Designing a minibinder for a DUF5655 protein

The target is a DUF5655 domain-containing protein from Bacillota, possibly just one domain of it.

Target sequence: MTNGDLRVKLYSFFSNHEEQISLFLAVEKMINSIGPASIEIRKSQISFGTKTKFAWVWLPQPSSKKRPENSIVLTFGVGRFIENKRIVDSVEPYPGRWTHHVIIQNEADLNKEVFTWLCEAYTFSLIRGRNRKSAFQIPFRAS

Starting binder, 76 residues: MVDLSKYTKEQQEFIEAWLAFSKLSKEFRANPEKFSKKEKKEYKKKAKEFDKLYDEFIESDDFSFQELFEIFKDFQ

Modelled complex:
């Protein structure tokens, strides 16, 4: 990834909050140890992908007790429900696709469990990418 | 039952597509024996199509991630 443009967008996304940026960089380092992944920085989210997206970083609402100050939310997509004390929320938007949320408040929170889940999400994204080749596509946003 | 009046037209279109697919998914999961081999194949095709639409909508940044999950929880 181009370092200069990405760094400017990254600092802008976090409003120069160094603690959150440091946590994001730790997530990126962990994901990079799994394999190649694209990074896209949007207004409200940063995504990691292969052929499809598998992980997202976004910011907690300031007033939320479940999402401590100076933390980030790490979301990852797998094909199964995971019940674990580290997962603060889970959604199955449709059968066979789960997203799970983990709060990252310090680097120690990026432990072996989280690494294993990111590996599973990475693999799931590759499977989903292969399955899309024959699907017809109608753009949802046609504006 | 679901009040969509607080969403933009583009947001409403996505939510309606999601509700339609979610209804089909719930029917399939509840009674898979009622689906023929052809209907199961068509369901899988629609699931792949919605999987891609869901990703594209997330990437559009039309909803924040917080808003998306609040909407999905309301429809669970």
């Amino acid at each position: 990834m181009t370092n200069g443009d990405l760094r400017v967008k990254l600092y802008s996304f976090f409003s120069n909050h160094e603690e959150q940026i440091s946590l994001f960089l730790a997530v990126e380092k962990m994901i990079n140890s799994i394999g190649p992944a694209s990074i896209e920085i949007r207004k409200s989210q940063i995504s990691f992908g292969t052929k499809t997206k598998f992980a997202w970083v976004w910011l907690p609402q300031p007033s939320s007790k479940k999402r401590p100050e100076n933390s980030i939310v790490l979301t990852f997509g797998v094909g199964r429900f995971i019940e674990n004390k580290r997962i603060v929320d889970s959604v199955e938007p449709y059968p066979g696709r789960w997203t799970h949320h983990v709060i990252i408040q310090n680097e120690a929170d990026l432990n072996k469990e989280v690494f294993t889940w990111l590996c599973e999400a990475y693999t799931f994204s590759l499977i989903r990418g292969r399955n899309r080749k024959s699907a017809f596509q109608i753009p949802f946003r046609a504006s | 039952m679901v009040d969509l009046s607080k969403y933009t037209k583009e947001q409403q279109e996505f939510i309606e597509a999601w509700l339609a697919f979610s209804k089909l998914s719930k029917e399939f999961r509840a009674n898979p024996e009622k689906f023929s081999k052809k209907e199961k194949k068509e369901y899988k095709k629609k699931a792949k199509e919605f999987d891609k639409l869901y990703d594209e909508f997330i990437e559009s940044d039309d909803f924040s991630f917080q808003e998306l999950f609040e909407i999905f929880k309301d429809f669970q």

The site includes target strands bearing W56, W58, V91 and H101, loops around R42–Q45 and E92–R97, and helical residues R128 and R132. The binder meets it with three helices. All structures and binding effects here are inferred by computation rather than observed. Every substitution is in the binder, and each trial builds on the running best, initially the starting design.

Problem, trial 1. Binder E13 has no steady target contact, while Y54 rests against target P93 and R97. Does E13G+Y54R compromise predicted binding?

Solution. Yes, severely, and no reliable pose emerges. Arginine may be repelled by target R97, and glycine may loosen the first helix.

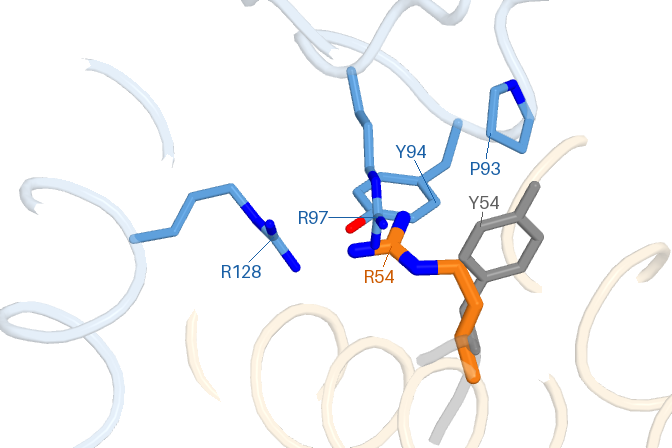
Y54R, overlaid on the earlier pose near target P93, Y94 and R97, with the old side chain gray, the new orange and target residues blue. Only one of the repeated predictions is pictured each time, with dashes for its possible hydrogen bonds; some don't hold up in repeat predictions, and the text doesn't count them.

Problem, trial 2. Binder D51 hydrogen-bonds to target Y94 and forms salt bridges with R97, R128 and R132; binder Q66 touches target Q61. Suppose D51Y+Q66N were present. Would predicted binding be poorer?

Solution. Yes, far poorer, with no dependable pose. Removing a negative charge from among the arginines is the likelier cause.

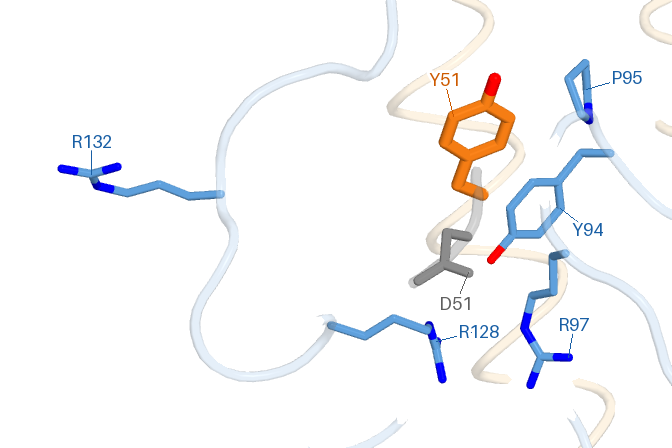
D51Y beside target Y94, R97, R128 and R132.

Problem, trial 3. Binder L53 makes no lasting target contact, while D55 pairs with those same arginines. With L53S+D55W, would predicted binding remain the same?

Solution. No, it drops sharply, and the pose is uncertain. Tryptophan cannot form salt bridges, and serine might weaken the binder's own core.

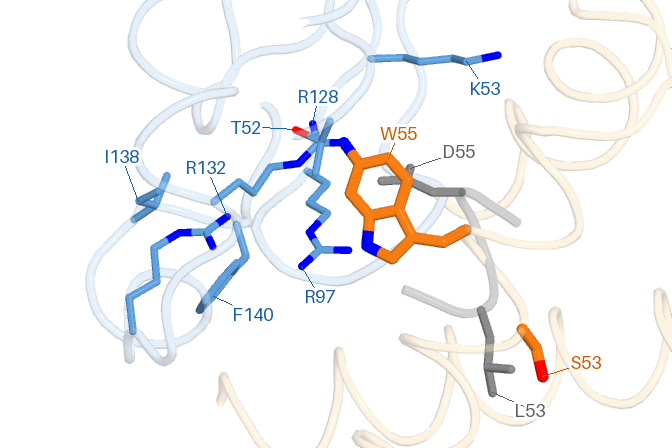
D55W and L53S with target R97, R128 and R132.

Problem, trial 4. Binder F21 touches target Y94, D61 hydrogen-bonds to target K43 and S44, and binder Q66 meets target Q61. Does F21L+D61N+Q66L compromise predicted binding?

Solution. Yes, badly. Without a trustworthy pose, contacts cannot tell us which substitution matters.

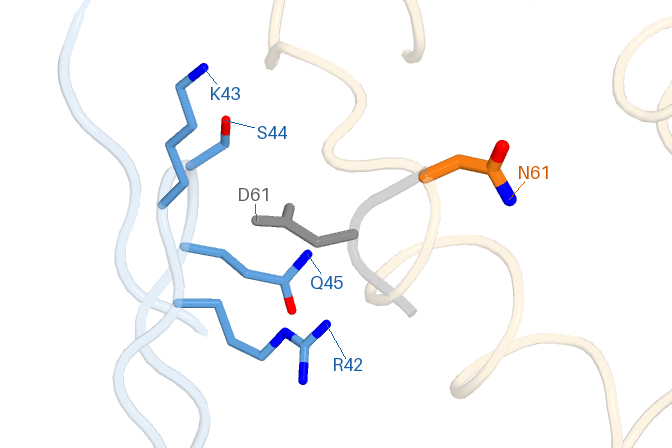
D61N beside target R42, K43, S44 and Q45.

Problem, trial 5. Binder R29 pairs with target E92 and touches P95; the backbone of I58 hydrogen-bonds to target Q45. Suppose we introduce R29M+I58M. Is this a poorer binder in the model?

Solution. No, a better one, and both substitutions carry forward. The pose shifts. M29 gives up the salt bridge but still touches target P95, while M58 keeps its backbone bond and reaches target W56. Flexible, nonpolar methionine plausibly suits these ring surfaces, though neither substitution is tested alone.

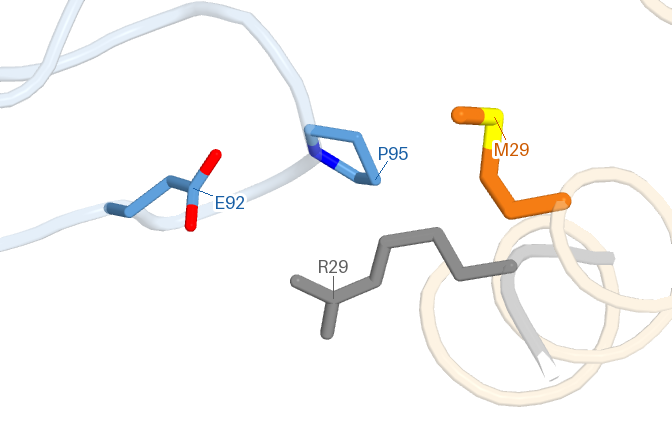
R29M beside target E92 and P95.

Problem, trial 6. Binder F65 now lies against target Q45, W56, W58, T75 and H101, and Q66 against target Q61. With F65P+Q66E, would computed binding remain the same?

Solution. No, it decreases. E66 gains contacts, including a hydrogen bond to the backbone of target Q61, but P65 retains only target W58. Lost aromatic packing probably outweighs the gain.

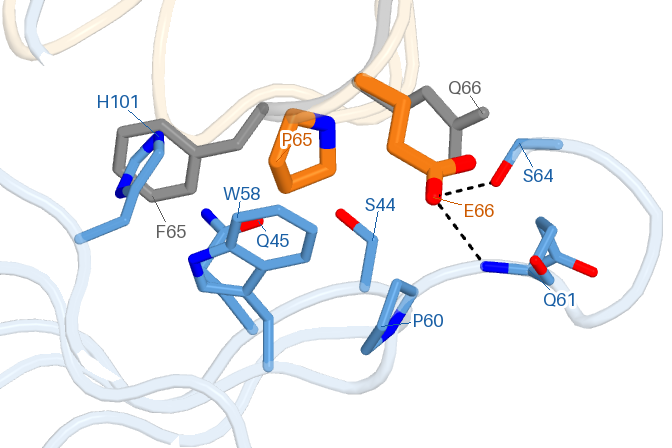
F65P and Q66E near target Q45, W58, P60 and Q61.

Problem, trial 7. Binder D61 now just grazes target K43, while F65 covers the tryptophan patch. Does D61N+F65R compromise predicted binding?

Solution. Yes, greatly. In a shifted pose, N61 has no steady contact. R65 hydrogen-bonds to target Q45 and still touches both tryptophans, but a charged side chain may be a poor replacement for a ring here.

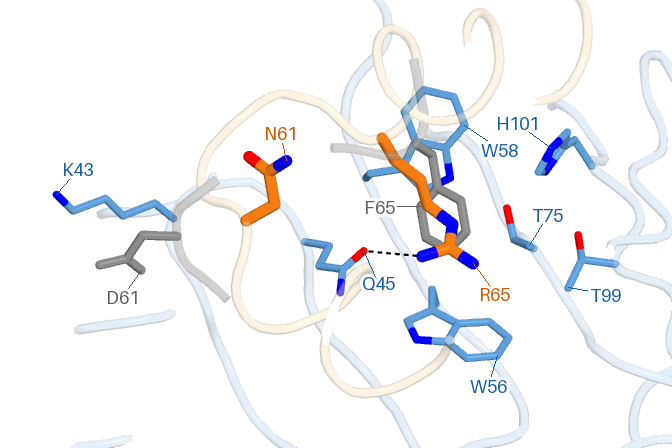
F65R and D61N near target K43, Q45, W56 and W58.

Problem, trial 8. Binder D51 engages target Y94, R97 and R128, and Y54 touches target P93 and R97. Suppose D51Y+Y54W were present. Would predicted binding be poorer?

Solution. Yes, much poorer. The binder shifts, and both new rings touch target Y94, but position 51 loses its salt bridges and hydrogen bond. Extra bulk apparently cannot replace the charge pairing.

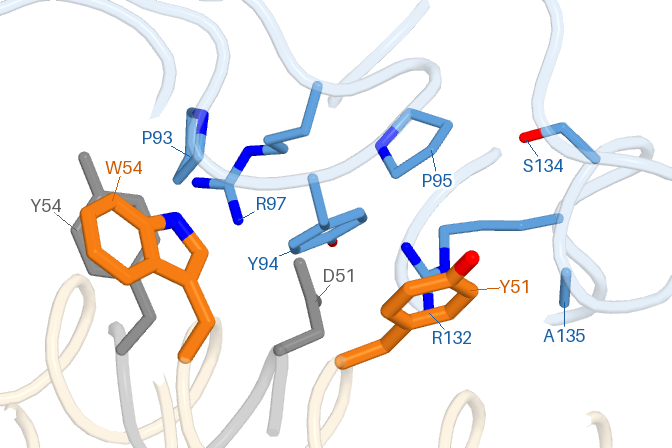
D51Y and Y54W near target P93, Y94, R97 and R132.

Problem, trial 9. Binder K48 touches target R132 and hydrogen-bonds to its backbone; F72 rests on target V91 and P93. If K48A+F72I were the only difference, would predicted binding remain the same?

Solution. No, it increases, and this becomes the running best. The pose shifts, with A48 meeting target R132 and F136 and I72 keeping the old ring's partners. Removing a positive charge beside an arginine may help, although I72 could also contribute.

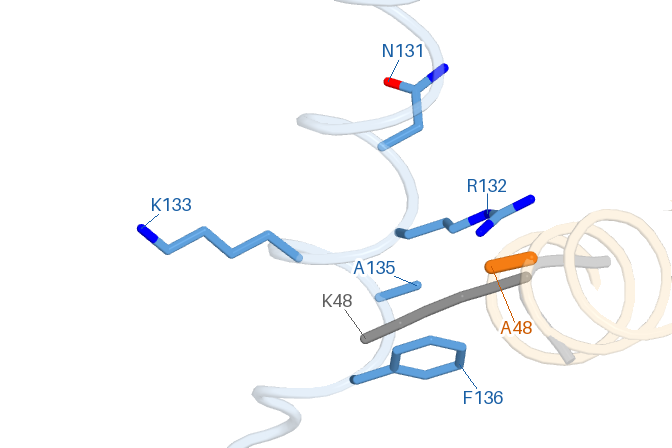
K48A beside target R132, K133 and F136.

Problem, trial 10. Binder D51 engages target Y94 and the arginine cluster, and F65 contacts target S44, Q45, W56 and W58. Does D51A+F65P compromise modelled binding?

Solution. Yes, heavily. The pose moves, and A51 merely touches target Y94. P65 keeps its packing partners but, lacking a backbone NH, cannot donate a hydrogen bond to target S44. Both losses probably matter.

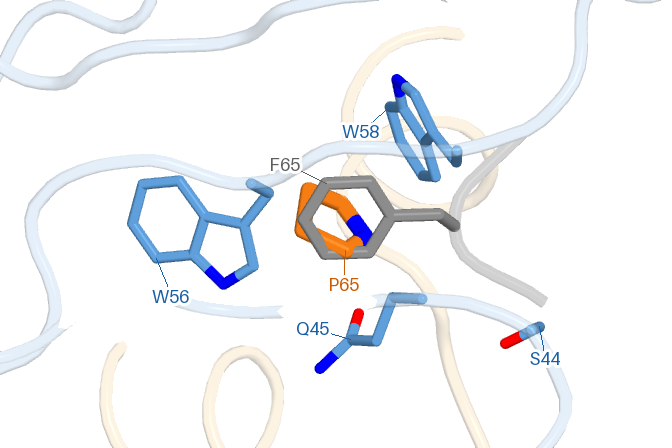
F65P beside target S44, Q45, W56 and W58.

Problem, trial 11. Binder S25 touches target P95, D55 pairs with the arginines, and Q76 hydrogen-bonds to the backbone of target E92. Suppose we make S25M+D55E+Q76K. Would predicted binding be poorer?

Solution. Yes, far poorer. M25 adds contact with target Y94, but K76 loses the hydrogen bond and E55 no longer pairs with target R132. Side-chain length may matter at 55 as well as charge, though the other substitutions cloud that reading.

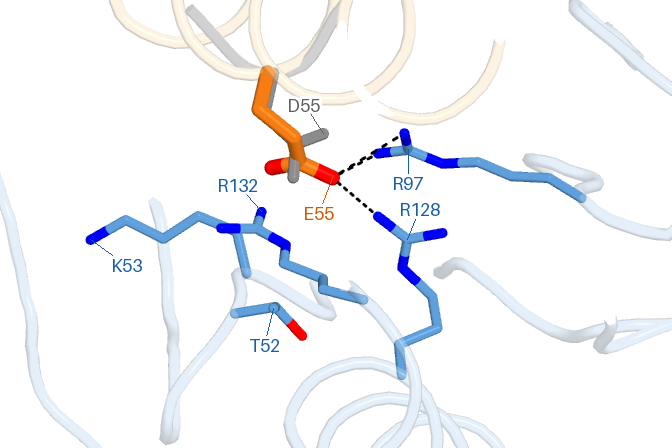
D55E near target R97, R128 and R132.

Problem, trial 12. Binder D51 faces the arginines, F65 covers the tryptophans, and F69 touches target W58, V91 and H101. With D51A+F65P+F69S, would predicted binding remain the same?

Solution. No, it falls steeply. In a shifted pose, A51 touches only target Y94, P65 only target W58, and S69 hardly anything. The first two already produce a large loss in trial 10, so we cannot blame S69.

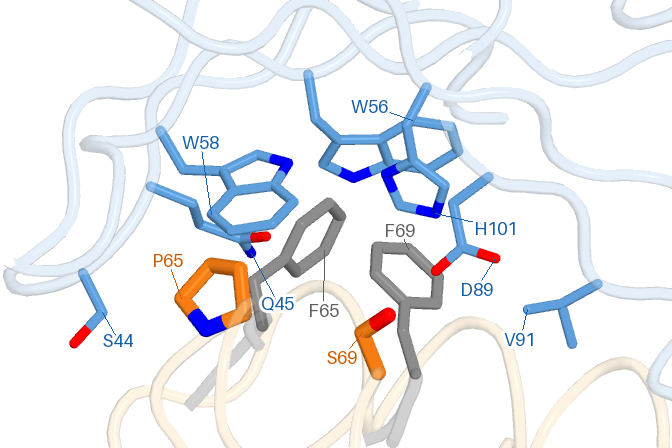
F65P and F69S near target W56, W58, V91 and H101.

Problem, trial 13. Binder K45 brushes target A135, while F65 lies against target Q45, W56 and W58. Does K45E+F65K compromise predicted binding?

Solution. Yes. E45 stays peripheral, and K65 hydrogen-bonds to target S44 and Q45 but leaves W56. Again, polar contacts seem not to repay the loss of the ring.

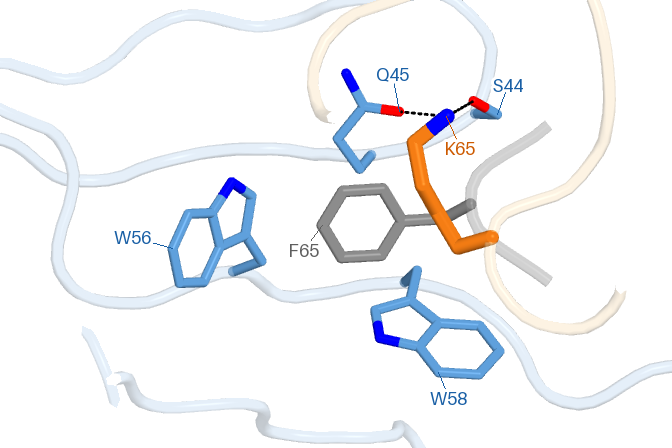
F65K beside target S44, Q45, W56 and W58.

Problem, trial 14. Binder D55 pairs with the arginines; Q66 touches target W58 and P60 and hydrogen-bonds to the backbone of Q61. Suppose D55T+Q66R were present. Would computed binding be poorer?

Solution. Yes, poorer. The pose shifts, and R66 finds backbone hydrogen bonds to target L59 and P60. T55 keeps only a hydrogen bond to target R97, so the missing salt bridges are the likely cost.

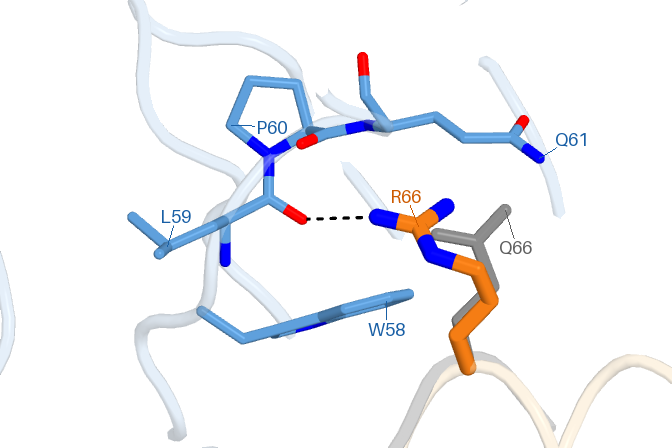
Q66R beside target W58, L59, P60 and Q61.

Problem, trial 15. Binder S22 skims target P93 and Y94, D55 engages the arginines, and Q76 bonds to the backbone of target E92. With S22D+D55A+Q76A, would predicted binding remain the same?

Solution. No, it decreases greatly. None of the new residues holds a steady contact. Every replacement of D55 has accompanied a loss, which points toward that aspartate.

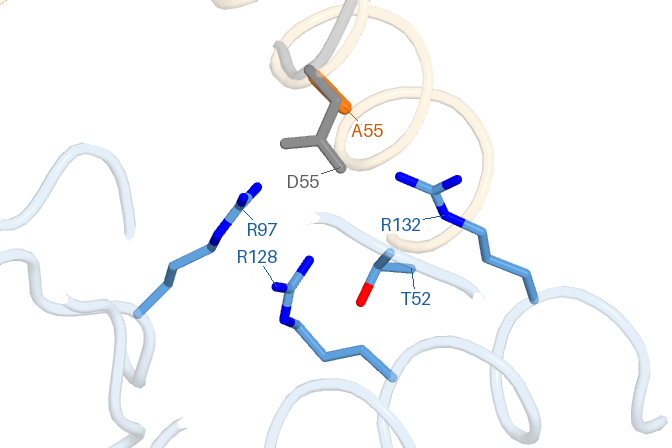
D55A near target R97, R128 and R132.

Problem, trial 16. Binder Y54 touches target P93, Y94 and R97, and F69 touches target W58, V91 and H101. Binder E59 pairs with target K53 but sits near the like-charged E40. Does Y54F+E59Q+F69A compromise predicted binding?

Solution. No, it roughly matches the running best, which stays unchanged. F54 retains target P93 and R97, Q59 hydrogen-bonds to target E40, Q45 and S47, and A69 loses contact. Either the hydroxyl at 54 and the ring at 69 matter little, or Q59 offsets their loss.

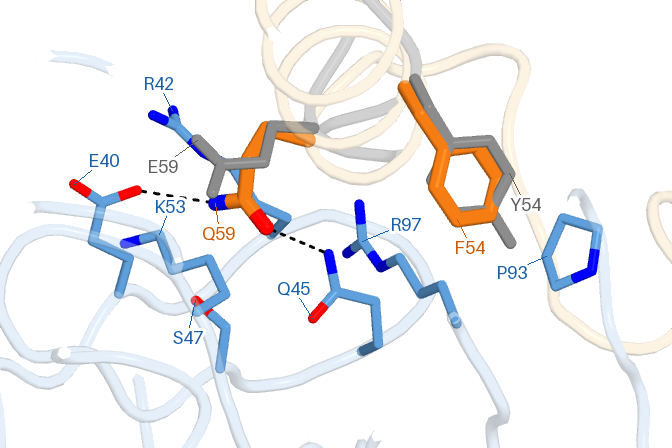
E59Q and Y54F near target E40, Q45, S47, P93 and R97.

Problem, trial 17. Binder K52 touches target R132, and E59 lies near target E40 and K53. Suppose we try K52Q+E59D. Would predicted binding be poorer?

Solution. No, about as good as before, and neither substitution is kept. Both residues retain their predecessors' contacts. D59 presumably preserves both the attraction to target K53 and the repulsion from E40.

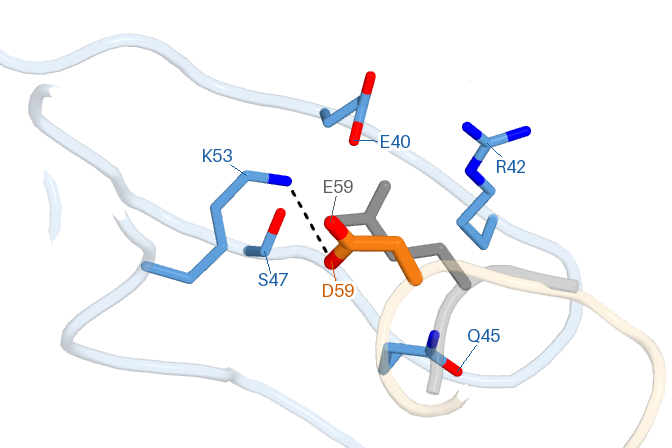
E59D near target E40, R42 and K53.

Problem, trial 18. Binder E13 has no steady contact, K44 grazes target A135, and E59 still sits near target E40 and K53. With E13F+K44Y+E59N, would predicted binding remain the same?

Solution. No, it increases, and all three are kept. Y44 lies against target F136 and Q137 and hydrogen-bonds to the backbone of I138, which binder F28 and P32 now touch too. N59 trades its salt bridge for a hydrogen bond to target W56, while F13 stays off the interface. Broader packing and relief of repulsion are both plausible reasons.

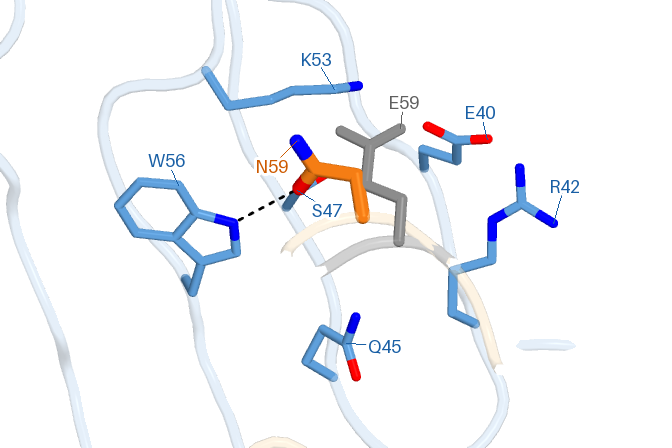
E59N near target E40, R42, K53 and W56.

The overall best carries E13F+R29M+K44Y+K48A+I58M+E59N+F72I. It is predicted to bind far better than the starting design, with a confidently modelled interface.

Final sequence: MVDLSKYTKEQQFFIEAWLAFSKLSKEFMANPEKFSKKEKKEYYKKAAEFDKLYDEFMNSDDFSFQELFEIIKDFQ

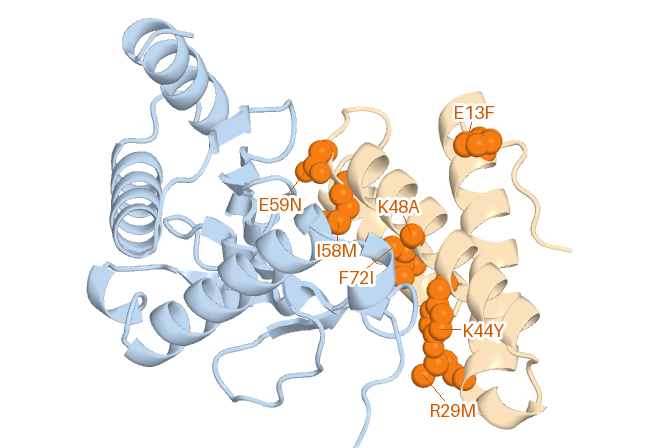
The final complex, with the target pale blue, the binder pale orange and side chains that differ from the start as orange spheres.

What does this target want? Since substitutions always come in groups, each assignment is an inference. The predictions favor aspartates at binder 51 and 55 against target R97, R128 and R132, and phenylalanine at 65 over target W56 and W58. They favor tyrosine or phenylalanine at 54 beside target P93, and nonpolar side chains at 29, 58 and 72. The better designs also have alanine at 48, tyrosine at 44 reaching target F136–I138, and a neutral amide at 59, while position 69 appears more forgiving. The predictions argue against neutralizing or enlarging the two aspartates, placing proline or positive charge at 65, and putting arginine or tryptophan at 54.